How does a small protein hold on to a surface where greasy side chains lie among acidic ones, and where loops expose backbone groups that need hydrogen bonds? That was the problem posed by this site on YceD, the large ribosomal RNA subunit accumulation protein of Gammaproteobacteria. Every complex here was modelled, and every binding outcome was predicted from those models, not measured.

The target was this chain: MQDQLQNQFLVKELAVSGQVFEINSKINKFKELANIVEADLAALDSDELPAMWSESEITGVLKFDLAGTENCFPIMTGNITANIDAVCQRCLEIMKIKIQIEPKLALLELGETIDGYDEFEVWELPELKFRLNEIIEELLIMALPLSTMHNNRSDCKAFTSYKNNKVNKEFTKPFATLRAEMLKNK

The starting design was a 64-residue minibinder with three helices: QDIFEILNDLSDDFKKSKIVPKKDYENLKELIKSSGLSDEQKERLLEKLDADFERYARRFKVIN

Here is the predicted structure of the unmutated complex.
């Protein structure tokens, strides 16, 4: 299973064949992801560190196919699930986050474009061959939240100090640049 | 809306747009520094923000 994820493929060959990959891997098979998680956990005391954090499973299914009519293009769709150990930024206690991704990607070479297929996110391939684990890892890294926090206030011991961090609306005005750029790209 | 929610909302916007305004990143750092968070919370958020910006900058278009 994991050996297939490390193989190099031509994306058009996978798409023409309709190839399906079942994902059954672990965090420690994804070096950059593991380094990010390890760095996030580094502030914990040694007795708080989950001993098996690197053994957490990454599972899913990815399917390659062709989309379009005359000028077909490769797509990848499916799902990926991971449970990742993290530290709550409010209370500084260990927690788990559940990452669930449903990729809908158009896998295009640099300079290629598509029109009329808004349901697919364009994923530029810099090389003719790619490794599936690199795409999986990238998707997981991009799904990590910038700040991790307990979803339930009853689980978070530092809830009171959290309320003191409210932000003046005038101070947040500079973020309007991002909103304007988002509109341009759609 | 608190600072942690703002940080996550903004990072979600970066991921959706594939654009990272450097000015917004710098403003986020100032937001964290000026907040009422503890020194430990500030240190951890700034370290994570720097790391995430490096990862985003390798992947997305960075604008001024």
């Amino acid at each position: 299973m994991q050996d297939q994820l490390q193989n190099q493929f031509l994306v058009k060959e996978l798409a023409v064949s309709g190839q399906v990959f079942e994902i059954n891997s672990k965090i420690n098979k994804f070096k950059e992801l593991a380094n990010i998680v390890e760095a996030d956990l580094a502030a914990l005391d040694s007795d708080e560190l989950p001993a098996m954090w690197s053994e957490s499973e990454i599972t899913g299914v990815l399917k390659f196919d062709l989309a379009g009519t005359e000028n077909c293009f490769p797509i990848m769709t499916g799902n990926i699930t991971a449970n990742i150990d993290a530290v709550c930024q409010r209370c500084l206690e260990i927690m788990k986050i559940k990452i669930q991704i449903e990729p809908k990607l158009a896998l295009l070479e640099l300079g290629e474009t598509i029109d009329g297929y808004d349901e697919f996110e364009v994923w530029e391939l810099p090389e003719l061959k790619f490794r599936l684990n690199e795409i999986i890892e990238e998707l997981l890294i991009m799904a990590l939240p910038l700040s991790t926090m307990h979803n339930n206030r009853s689980d978070c011991k530092a809830f009171t100090s959290y309320k003191n961090n409210k932000v003046n609306k005038e101070f947040t005005k500079p973020f309007a640049t991002l909103r304007a750029e988002m509109l341009k790209n759609k | 809306q608190d600072i942690f929610e703002i940080l996550n909302d903004l990072s979600d916007d970066f991921k959706k747009s594939k654009i990272v305004p450097k000015k917004d990143y710098e403003n986020l750092k100032e937001l964290i520094k000026s907040s009422g968070l503890s020194d430990e919370q500030k240190e951890r958020l700034l370290e994570k923000l720097d790391a995430d910006f490096e990862r985003y900058a390798r992947r997305f278009k960075v604008i001024n």

Each variant was made from the best design so far, which I'll call the parent. We begin with R44L, in the binder's third helix, which gave a better predicted binder. The arginine had hydrogen-bonded to the backbone of target D40 and leaned on V87, whereas leucine settled against target A43 and Q89. A compact nonpolar side chain probably suited this partly greasy patch, and the mutation was kept.

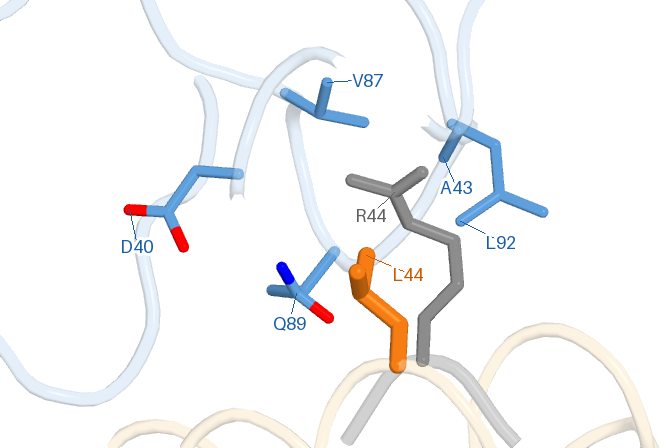
R44L beside target D40, A43, V87 and Q89, with the old side chain gray, the new one orange and target residues blue. The close-ups each come from a single predicted structure, whose polar contacts are dashed; the text counts only contacts that most of the models share.

D13Y, in the first helix, came out ahead in the prediction. Aspartate had touched target M182 in the parent, and tyrosine reached both L178 and M182. An aromatic ring is plausibly better company for those hydrophobic residues than a carboxylate. Y13 joined L44 in the parent.

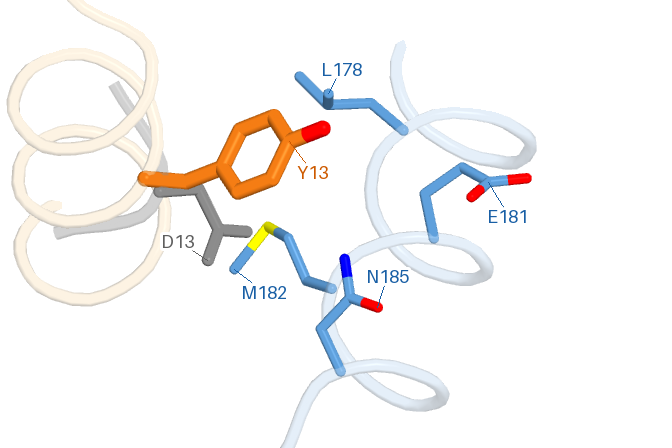
D13Y with target L178, E181 and M182.

With R55N, in the third helix, the modelled interface deteriorated. Arginine had lain against target I36 and I141, which asparagine only grazed. Remember that arginine has a long hydrocarbon stem, and its reach may have mattered here as much as its charge.

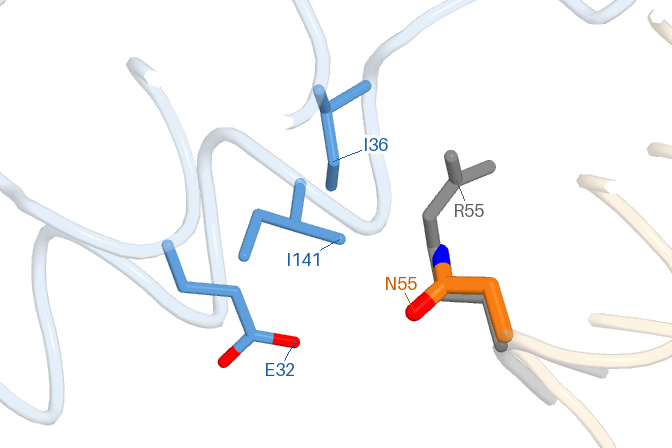
R55N with target E32, I36 and I141.

The next variant combined F14W, L28P, L31P and S35Q, and it was a far poorer predicted binder. Position 14 let go of target L178, and the two leucines' contacts with target V167, F171 and F175 were disrupted. The binder shifted, although its P31 and Q35 found target F175. Two prolines probably strained the second helix, but no single mutation can be blamed.

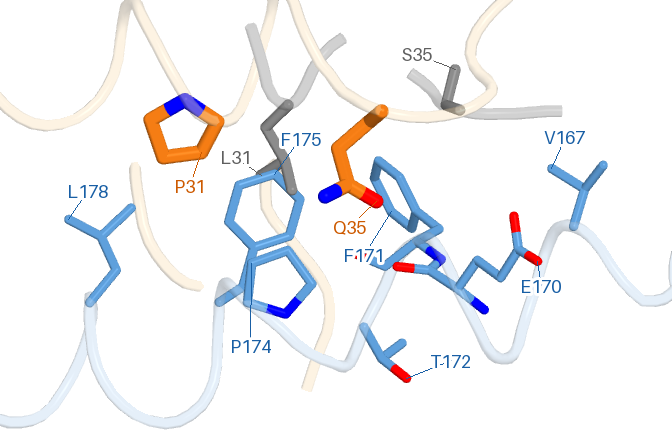
L31P and S35Q with target V167, F171, F175 and L178.

D2N, I3V, L31M and K48N together fell far behind in the prediction. Binder N2 lacked the salt bridge to target R90, M31 lost target F171, and N48 no longer reached the backbone or side chain of target L146. Binder V3 preserved the old contacts, so the other three mutations seemed likelier causes.

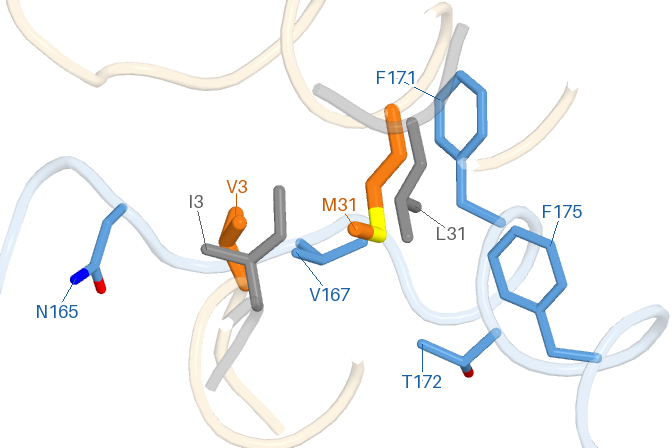
L31M and I3V with target N165, V167 and F171.

K18R, in a binder loop, left the prediction about where it was. Lysine had formed a salt bridge with target E121, while arginine found no lasting partner. That ion pair apparently contributed little, and the parent stood.

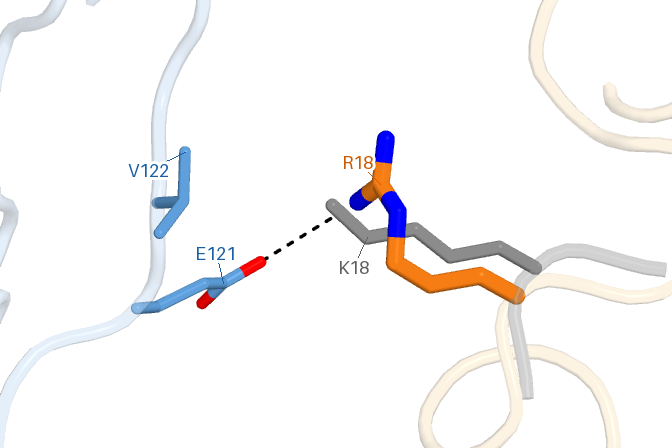
K18R with target E121 and V122.

L10F, in the first helix, came out level in the prediction and was not adopted. Both side chains met target F175, L178 and M182, suggesting a patch that had room for a ring but was already satisfied by leucine.

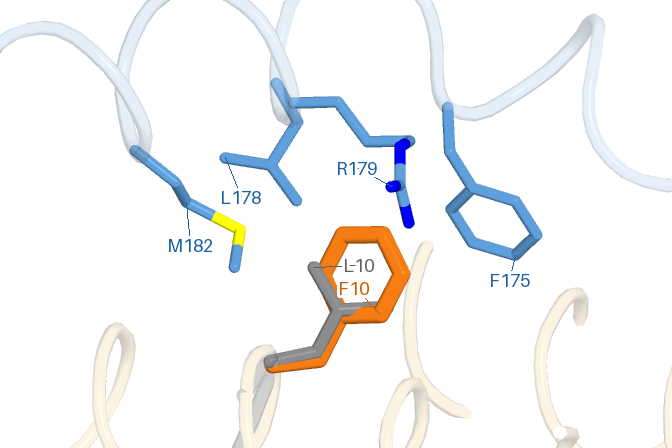
L10F with target F175, L178 and M182.

Near the start of that helix, F4E made a poorer predicted binder. Phenylalanine had nestled among target Q89, R90, S147 and M149. Glutamate gained a hydrogen bond to target Y162, but gave up the R90 contact and a hydrogen bond to S147. The new bond presumably could not repay the loss of a broad ring.

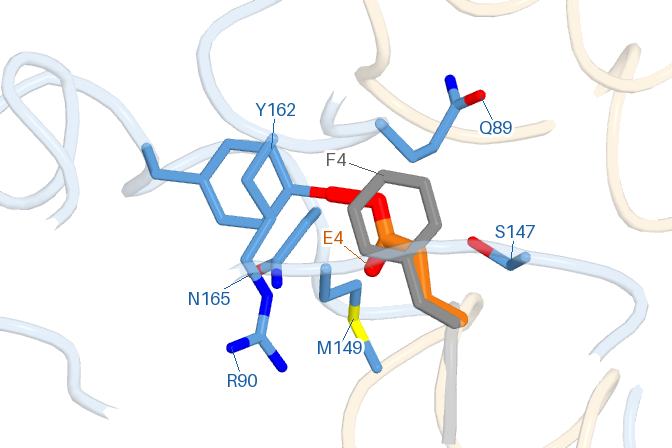
F4E with target Q89, R90, S147, M149 and Y162.

S34P, in the second helix, came out behind in the prediction. Either residue touched target F171, so the local contact did not explain it. Proline may have distorted the helix, and farther away, binder F4 and N8 lost hydrogen bonds to target S147.

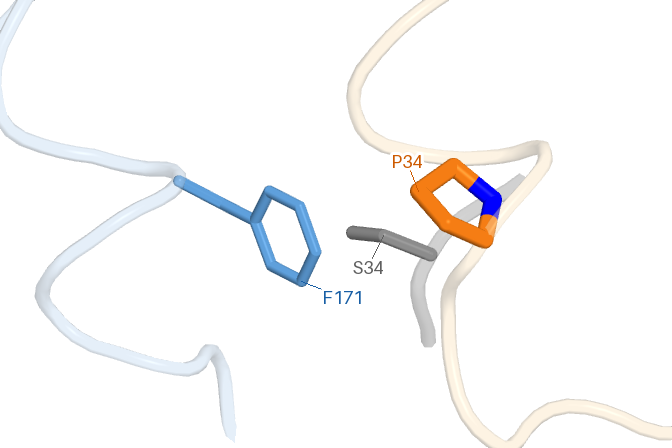
S34P with target F171.

After L37N, in the loop between the second and third helices, the modelled interface deteriorated sharply. Leucine had only brushed target N164 and N165, and asparagine actually gained a hydrogen bond to N165. Elsewhere, however, bonds to target S147 disappeared and binder F14 left target L178. Perhaps the leucine had been supporting the binder's own fold.

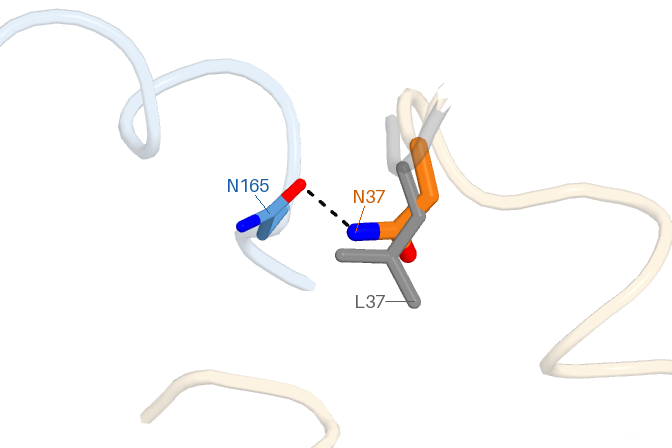
L37N with target N165.

Then came Q1S, N27D, L45T and R59M, which together produced a better predicted binder. In the third helix, T45 hydrogen-bonded to target Q89, which leucine had scarcely reached. Binder M59 gave up salt bridges to target E32 and E138, resting against E138 and M142. Binder S1 lost a hydrogen bond to target R179, and D27 stayed on target F175. Meanwhile, binder K48 gained a hydrogen bond to target Q89.

Better matching of polar and greasy partners may explain the gain, though the credit cannot be divided. Notice that binder F4 and N8 lost hydrogen bonds to target S147 here too, so those bonds seemed dispensable. All four mutations entered the parent.

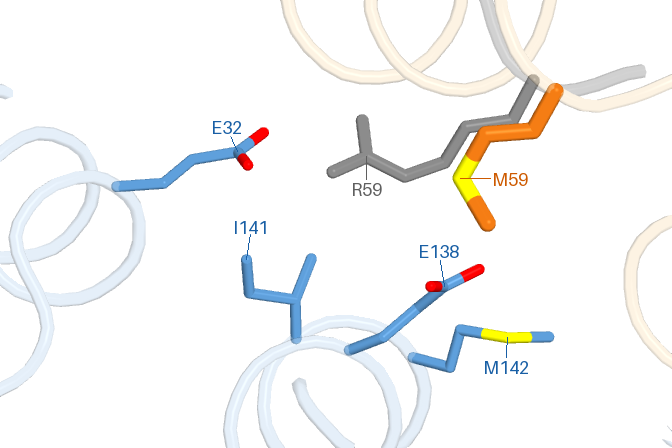
R59M with target E32, E138, I141 and M142.

On this new parent, F4P came out far behind in the prediction. Proline touched target M149 and Y162 but abandoned Q89, R90 and S147, and binder K48 lost its bonds to target Q89 and T148. This small ring probably could not fill phenylalanine's space.

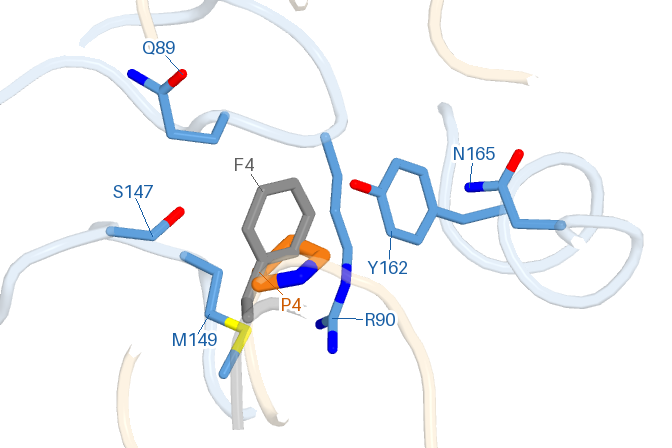
F4P with target Q89, R90, S147, M149 and Y162.

The variant carrying I3M, L7V, D27N and E30D was a poorer predicted binder. Binder M3 kept target V167 but lost a backbone hydrogen bond with N165, and binder N27 made only glancing contact with target F175. Position 7 still met target L146, and position 30 had no stable partner before or after. Several small losses may have added up.

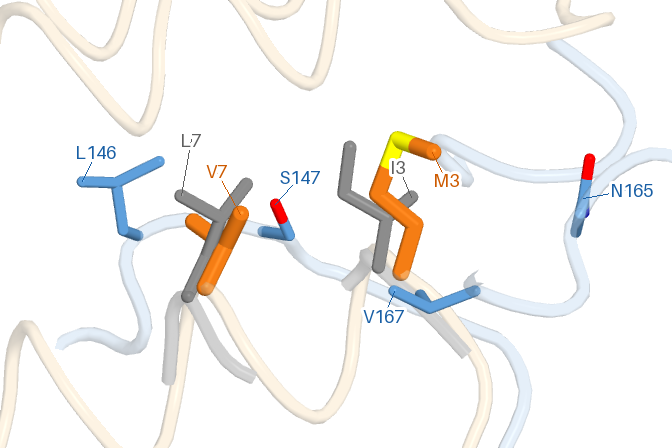
I3M and L7V with target L146, N165 and V167.

With D2F, E5I, L7V and M59Q, the modelled interface deteriorated greatly. The binder moved, position 2 lost its salt bridge to target R90, and position 59 slipped off target M142. Position 5 remained marginal, and V7 stayed on target L146. Both variants that replaced binder D2 fared badly, which suggested that its charge mattered, although neither isolated it.

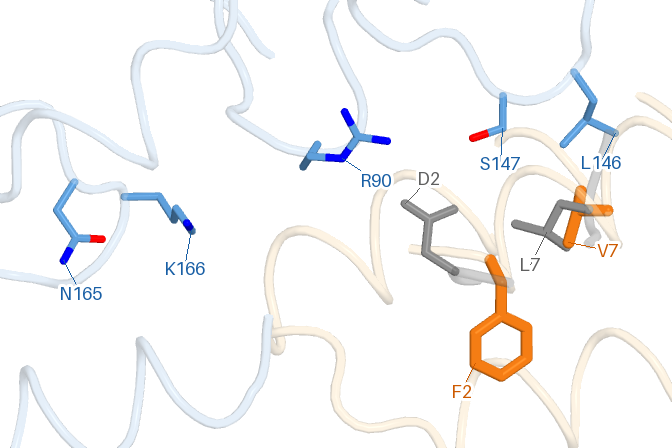
D2F and L7V with target R90, L146 and N165.

F4K yielded a much poorer predicted binder. Lysine held target S147 and M149, even bonding to the backbone of M149, but lost Q89 and R90. Repulsion from target R90 could have contributed. Yet acid, base and proline had all fallen short here, so the missing aromatic ring was the simpler explanation.

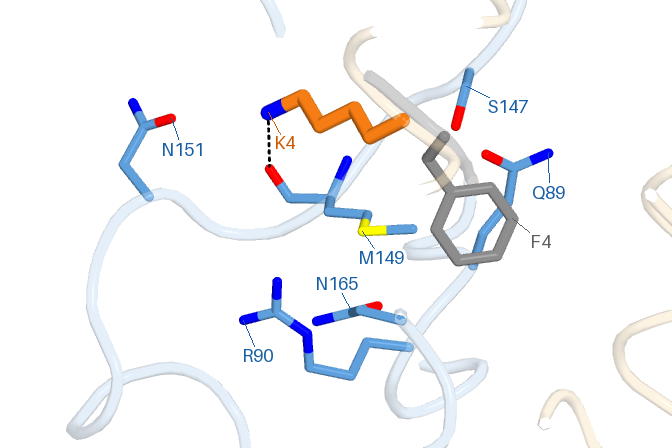
F4K with target Q89, R90, S147 and M149.

E40K, in the third helix, made no appreciable difference to the prediction and was not carried forward. Both side chains lay against target L92, and lysine also reached A43. The sign of the charge apparently mattered little there.

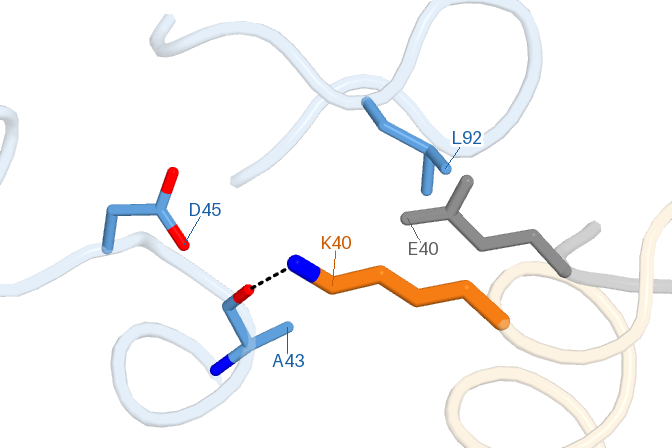
E40K with target A43, D45 and L92.

So the best design carried Q1S, D13Y, N27D, R44L, L45T and R59M. It was a far better predicted binder than the starting design, and its interface was modelled with confidence.

Its sequence was: SDIFEILNDLSDYFKKSKIVPKKDYEDLKELIKSSGLSDEQKELTLEKLDADFERYARMFKVIN

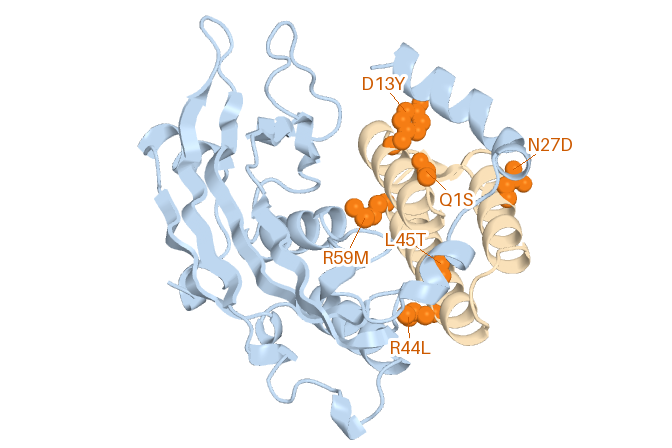
The whole final complex, with the target pale blue, the binder pale orange and side chains that differ from the start as orange spheres.

What, then, did this target want? Along the binder's first helix, the predictions favored an aromatic ring at position 4, against target Q89, R90, S147 and M149. They preferred tyrosine to aspartate at 13, and accepted leucine or phenylalanine at 10, facing the greasy patch of target F175, L178 and M182. Along the third helix, they favored leucine at 44 and the long reach of arginine at 55.

With less certainty, because the mutations came in groups, they favored an acid at binder position 2 for target R90, hydrogen-bonding T45 and K48 for target Q89, and methionine at 59 for target M142. Binder positions 18 and 40 tolerated the swaps tried. The predictions argued against prolines in the binder's helices, a charge at position 4, and asparagine in place of L37, even when the replacement offered a new hydrogen bond.